User: The target is an ATP-binding protein from Ferrimicrobium.

Target sequence: MEIRIGLGDAMREIEVEMDEGTDQAKVIDEFSKAQAAKESLWWLTDRKGKKVGVPVDKILFIEVGPNKEQRKVGFSA

Starting nanobody, numbered sequentially along its chain: QVQLQESGGGLVQPGGSLRLSCAASGDIASSYGRGWYRQSPGKQRELVATIFRRGIILHVYSVKGRFTISRENAKNAWYLQMNSLKPEDTGVYYCHAFENPSYSSWGQGTQVTVSS

Folding the sequences together gives this model.
Amino acid sequence: MEIRIGLGDAMREIEVEMDEGTDQAKVIDEFSKAQAAKESLWWLTDRKGKKVGVPVDKILFIEVGPNKEQRKVGFSA
Amino acid sequence: QVQLQESGGGLVQPGGSLRLSCAASGDIASSYGRGWYRQSPGKQRELVATIFRRGIILHVYSVKGRFTISRENAKNAWYLQMNSLKPEDTGVYYCHAFENPSYSSWGQGTQVTVSS
């Protein structure tokens, strides 16, 4: 899944191809927790296992691509 | 757990606009996130947009520049302004609140139909 993160200072976007295990619900959950913990960076892991740190206070928006089309979504509560 | 109720759905021509509203039965200002999902015929429910507690917005690519999510914490409400509507936006729209790590709430759904 690809995500794009809009940064407020220069109308810049960061694009990250996320790890195979990442879906939209996981992105929402992880970002919600980063905000609740008042972390300065939101850490993402890309498809290659590299860590990308995004400054939370610079984020204007997050855009997410579709989940992989699949008929057998595992339960993720 | 709060109860959620959508309003504002309907029939609209392509290129038209609708504004969806979600009202919560109680204080939702401390929720982790609030948003909108949709379910088109023959498809699974999919994310449209989420607004997080600190006001940061997450949306799917297909609605970029067309849909705007907003909230009014004093009214326990959030909204989806839908502009430049396309036939592929047709579906049942559900409001959703991710109240904390343990649970979330769903509305009953409101029909949006974009057809000439």

Model: All structures and binding outcomes here are computed predictions, not measurements.

User: What happens on changing the binder's isoleucine 56 to valine, tyrosine 103 to arginine and serine 104 to glutamate?

Model: Predicted affinity increases, and this becomes the parent sequence, the base for further edits. In CDR2, Val56 keeps the hydrophobic contacts with target Phe31 and Ile59 and adds Ile62. The two CDR3 positions make no lasting contact before or after. Valine may fit better, but its effect is not isolated.

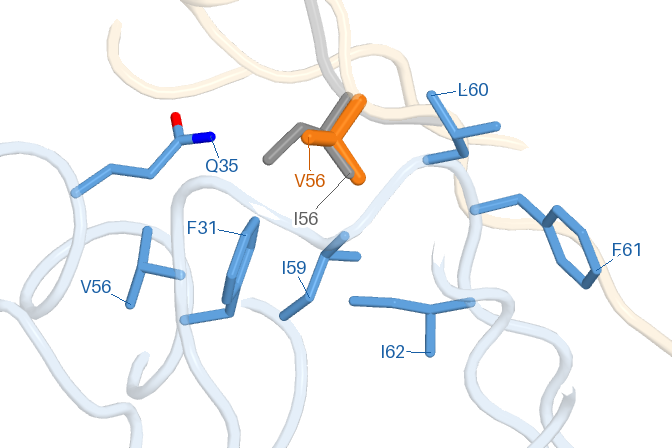
Isoleucine 56 (gray) to valine (orange), with target Phe31, Ile59 and Ile62 in blue. Only one of the repeated predictions is pictured each time, with dashes for its possible hydrogen bonds; the description keeps to bonds found in a majority of the models.

User: And tyrosine 32 to arginine, arginine 54 to asparagine and histidine 59 to glycine?

Model: Predicted affinity holds level, so the parent sequence stays. In CDR1, Arg32 trades target Lys33 and Ala36 for a salt bridge to Asp29. In CDR2, Asn54 still hydrogen-bonds to target Gln35, while Gly59 loses target Glu63 but keeps its backbone bonds. Gains and losses may cancel.

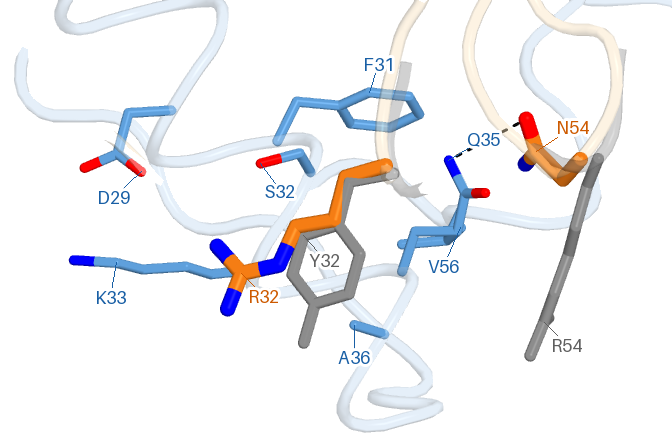
Tyrosine 32 to arginine and arginine 54 to asparagine, with target Asp29 and Gln35.

User: What about arginine 34 to leucine with leucine 58 to alanine?

Model: This step is predicted to weaken binding. Leu58, in CDR2, rests against target Ile28, Ile62 and Val64, whereas alanine reaches only Ile62. Binder position 34 has no stable contact either way, so lost hydrophobic packing is the likelier cause.

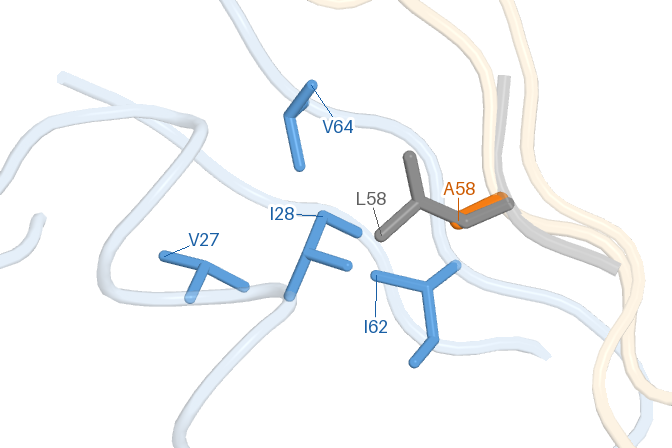
Leucine 58 to alanine, with target Ile28, Ile62 and Val64.

User: Arginine 54 to aspartate, leucine 58 to glycine and phenylalanine 98 to leucine?

Model: Predicted affinity decreases sharply. Asp54 loses the hydrogen bond to target Gln35, Gly58 only grazes target Ile62, and Leu98 in CDR3 hardly reaches target Ser32. The binder also shifts, perhaps because several supports go together.

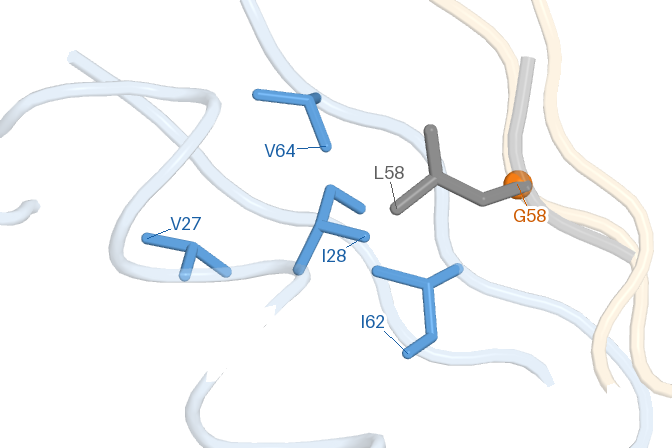
Leucine 58 to glycine, with target Ile28, Ile62 and Val64.

User: How about tyrosine 32 to leucine and asparagine 100 to arginine?

Model: The pair is expected to enhance affinity and joins the parent sequence. Leu32 keeps Ser32 and Ala36 on the target helix but releases Lys33, and binder position 100 still makes no steady contact. Binder Phe98 gains target Ile28 and binder Pro101 gains target Asp29, so CDR3 may sit better against the helix.

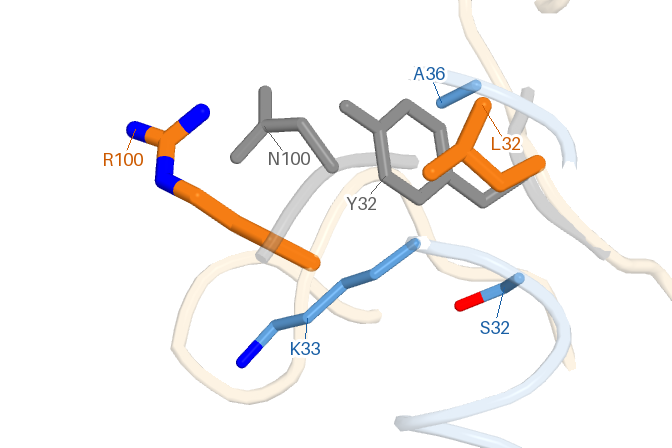
Tyrosine 32 to leucine and asparagine 100 to arginine, with target Ser32, Lys33 and Ala36.

User: Phenylalanine 52 to arginine and proline 101 to serine?

Model: These are predicted to diminish binding greatly. Phe52, in CDR2, covers target Ile28, Phe31 and Ser32, and Pro101 meets target Asp29, but the variant has no reliable placement. Putting a charge on that largely hydrophobic patch is a plausible cause, as is losing proline.

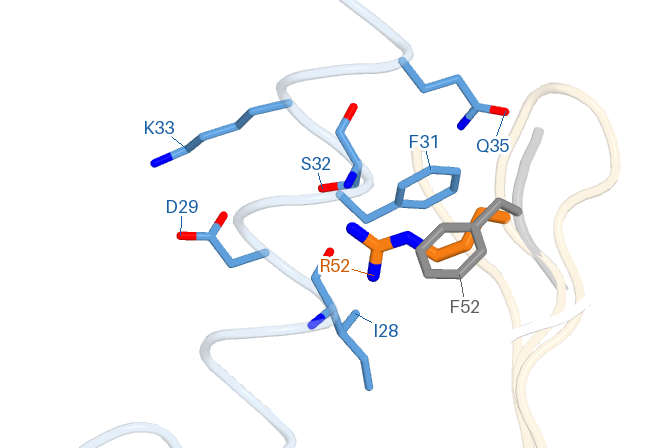
Phenylalanine 52 to arginine, overlaid on the parent's pose, with target Ile28, Phe31 and Ser32.

User: What does arginine 54 to glutamine do alone?

Model: Predicted binding is essentially unchanged, and arginine stays. Gln54 still touches target Gln35 without the backbone hydrogen bond, suggesting that neither this bond nor the charge is essential.

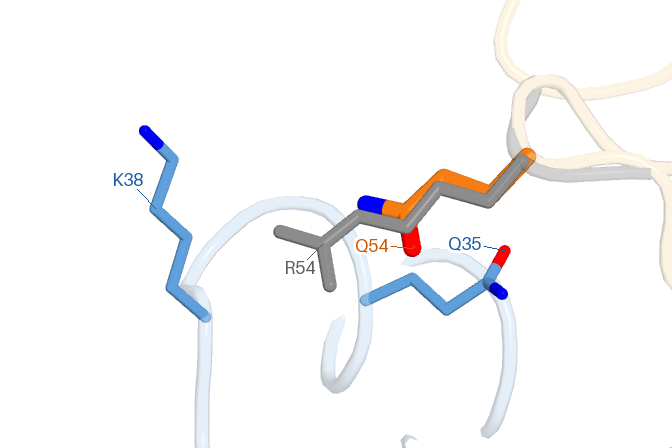
Arginine 54 to glutamine, with target Gln35 and Lys38.

User: And leucine 58 to arginine?

Model: Predicted affinity decreases steeply. Leucine's fit against target Ile28, Ile62 and Val64 gives way to a complex that cannot be modelled with confidence. These nonpolar side chains probably cannot accommodate a long, charged neighbour.

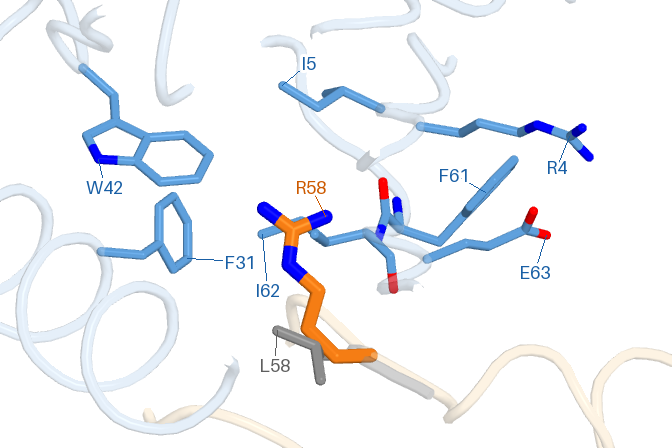
Leucine 58 to arginine, overlaid on the parent's pose, with target Phe31 and Ile62.

User: Arginine 53 to threonine with leucine 58 to glycine?

Model: This is expected to reduce affinity substantially. Either residue at CDR2 position 53 merely brushes target Gln35. Gly58 loses target Ile28 and Val64 and scarcely meets Ile62, probably leaving the hydrophobic site unfilled.

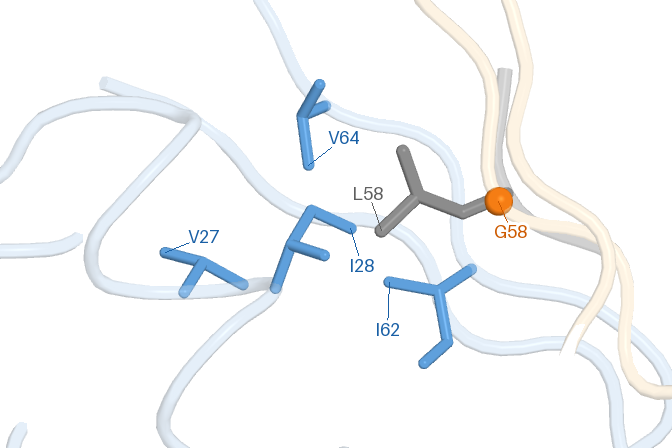
Leucine 58 to glycine, with target Ile28, Ile62 and Val64.

User: What of arginine 54 to tyrosine, leucine 58 to alanine and glutamate 99 to leucine?

Model: Predicted affinity decreases. Tyr54 loses the backbone bond to target Gln35, Ala58 retains only target Ile62, and the binder moves. Binder position 99 has no stable contact either way. Shortening Leu58 is again a likely cause.

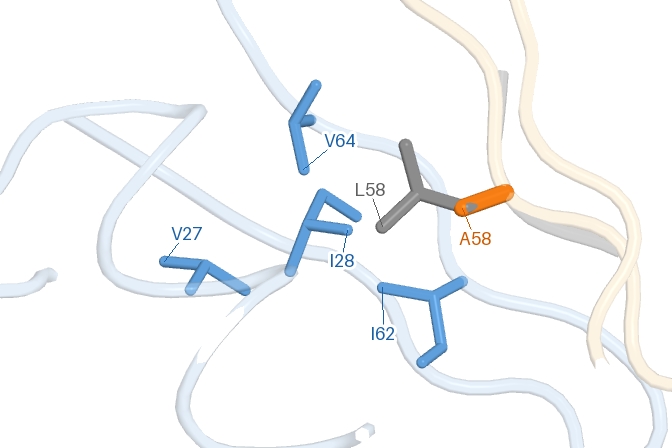
Leucine 58 to alanine, with target Ile28, Ile62 and Val64.

User: Leucine 58 to phenylalanine and proline 101 to isoleucine?

Model: This step is predicted to weaken binding severely. The ring reaches target Val27 and Phe31 but loses Val64, and Ile101 leaves target Asp29. Binder Tyr61 also loses its hydrogen bond to target Glu2. The extra bulk may disturb neighbouring contacts, though the proline edit could contribute.

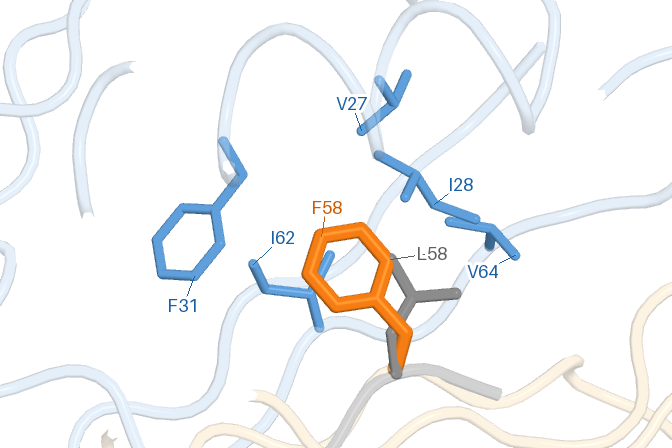
Leucine 58 to phenylalanine, with target Val27, Phe31 and Val64.

User: Arginine 54 to lysine?

Model: Expected affinity is about the same, so the edit is not kept. Lysine preserves the positive charge, the contact with target Gln35 and the backbone bond to it.

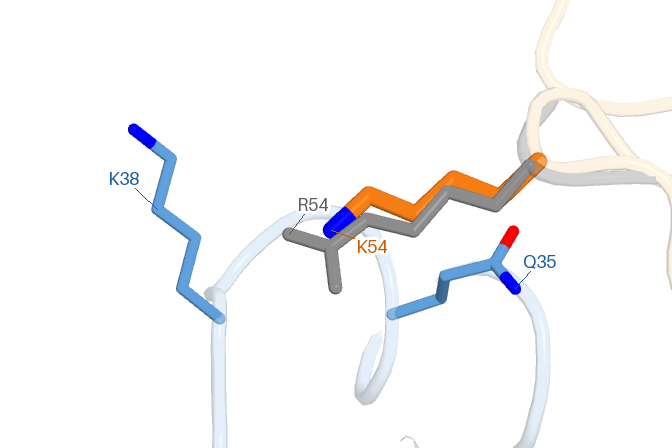
Arginine 54 to lysine, with target Gln35 and Lys38.

User: And isoleucine 57 to threonine?

Model: It is predicted to strengthen binding and enters the parent sequence. This CDR2 residue keeps its backbone pairing with target Ile62 but loses that with Leu60. Binder Val60 gains target Val64, while binder Leu58 and His59 release target Ile28 and Glu63, respectively. Threonine suits strands, but these contacts do not clearly explain the gain.

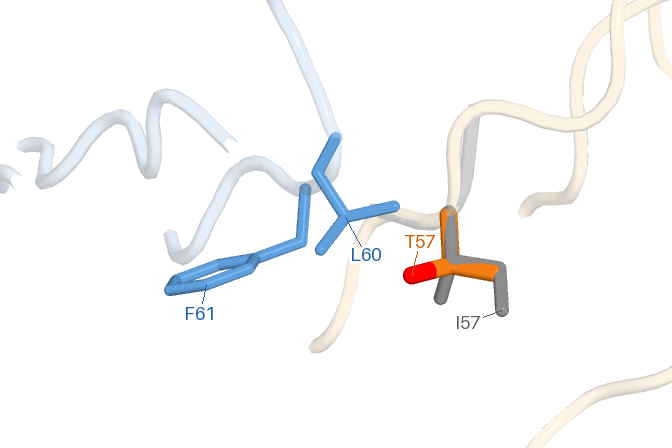
Isoleucine 57 to threonine, with target Leu60 and Phe61.

User: What about arginine 54 to tyrosine, leucine 58 to alanine and phenylalanine 98 to leucine?

Model: Together they are expected to reduce affinity greatly. Tyr54 nearly loses target Gln35, Ala58 loses target Val64, and Leu98 leaves target Ile28 and only skims Ser32. Thinner packing on both helix and strand may be responsible.

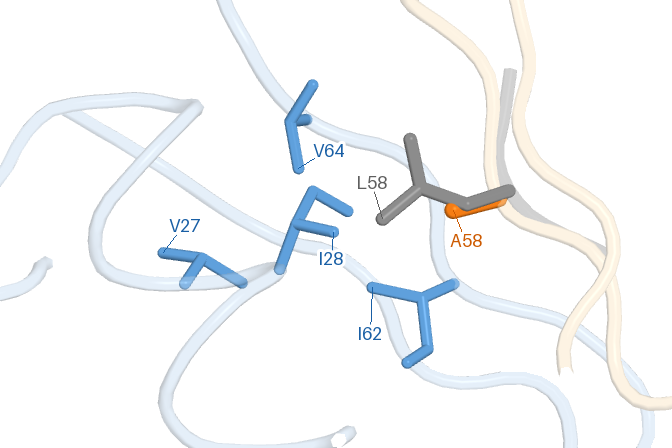
Leucine 58 to alanine, with target Ile62 and Val64.

User: Leucine 58 to isoleucine and proline 101 to glutamine?

Model: Predicted affinity decreases sharply. Ile58 keeps target Ile62 and Val64 and adds Ile28, so its contacts do not explain the drop. Gln101 loses target Asp29. Isoleucine's different branching or the loss of proline's rigidity could be the cause.

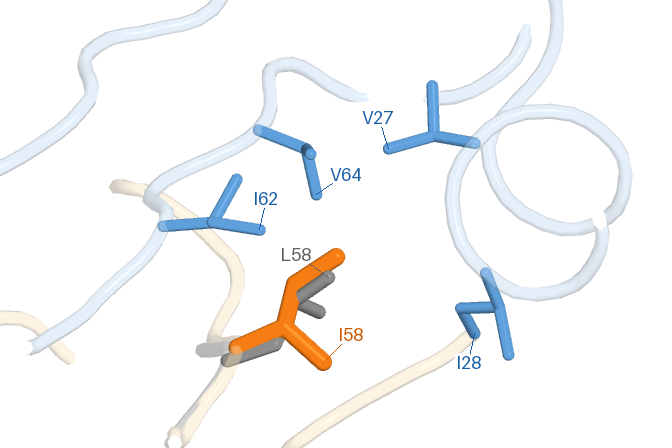
Leucine 58 to isoleucine, with target Ile28, Ile62 and Val64.

User: How do leucine 32 to threonine, histidine 59 to tyrosine and phenylalanine 98 to tyrosine fare?

Model: They are predicted to diminish binding. Thr32 swaps packing against target Ser32 and Ala36 for a hydrogen bond to that serine. Tyr98 leaves target Ile28 and bonds to Asp29, while Tyr59 keeps the backbone pairing. The new polar bonds may not repay the lost nonpolar contact.

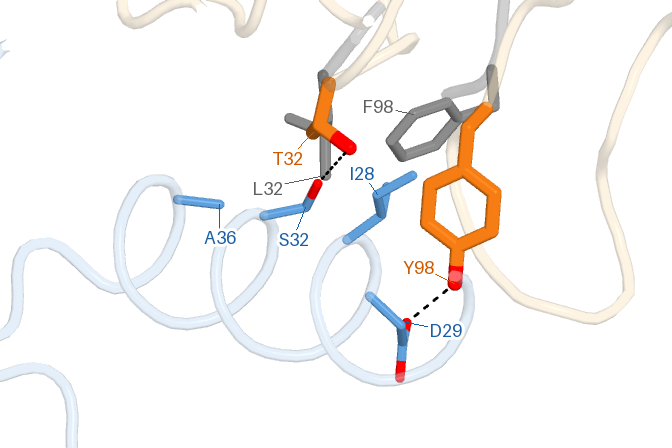
Phenylalanine 98 to tyrosine and leucine 32 to threonine, with target Ile28, Asp29 and Ser32.

User: Leucine 32 to methionine with phenylalanine 52 to tyrosine?

Model: A large decrease in affinity is predicted. Met32 retains only target Ala36. Tyr52 hydrogen-bonds to target Ser32 and reaches Gln35 but leaves Ile28, and binder Arg54 loses target Gln35. The hydroxyl may draw the ring off its hydrophobic seat, though neither edit is isolated.

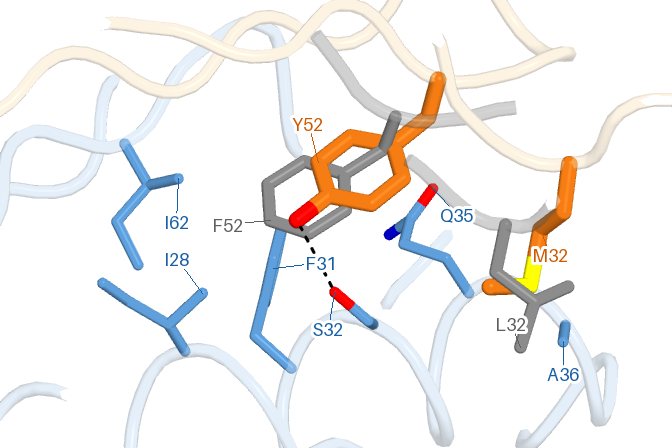
Phenylalanine 52 to tyrosine and leucine 32 to methionine, with target Ile28, Ser32 and Ala36.

User: And threonine 50 to lysine?

Model: This edit is predicted to weaken binding greatly. Thr50, in CDR2, only grazes target Ile28, whereas lysine lies against it, and binder Leu47 loses target Gln24 and Ile28. The long, charged chain probably crowds this patch, outweighing a new salt bridge from binder Arg54 to target Asp57.

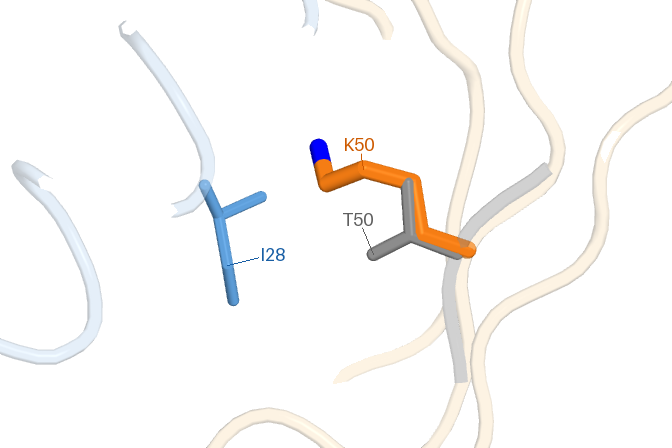
Threonine 50 to lysine, with target Ile28.

User: Which design is best overall?

Model: The current parent sequence, whose predicted affinity is far above the start. It carries tyrosine 32 to leucine, isoleucine 56 to valine, isoleucine 57 to threonine, asparagine 100 to arginine, tyrosine 103 to arginine and serine 104 to glutamate.

Final sequence: QVQLQESGGGLVQPGGSLRLSCAASGDIASSLGRGWYRQSPGKQRELVATIFRRGVTLHVYSVKGRFTISRENAKNAWYLQMNSLKPEDTGVYYCHAFERPSRESWGQGTQVTVSS

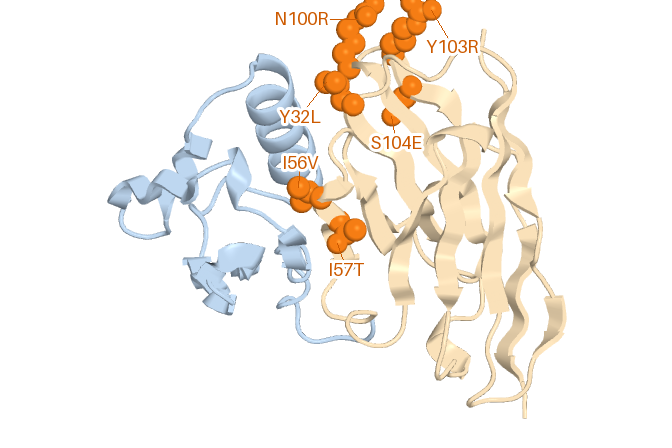
The final complex, with the target pale blue, the binder pale orange and the changed side chains as orange spheres.

User: What does this target want from a binder?

Model: The predictions favor backbone pairing along the target's strand, with hydrophobic cover extending over its helix. Binder Thr57, His59 and Tyr61 pair with target Ile62 and Val64, and binder Lys64 forms a salt bridge with target Glu63. Threonine is favored over isoleucine at 57.

On the binder, leucine is favored at 58: every variant replacing it fares worse, though only arginine is tested alone. Nonpolar Leu32, Leu47, Phe52, Val56 and Phe98 cover the target helix. Pro101 seems worth keeping, although it is never edited alone, while position 54 tolerates lysine or glutamine.

The predictions argue against shrinking Leu58, placing long, charged side chains at binder positions 50, 58 and probably 52, and trading nonpolar contact with the helix for hydrogen bonds.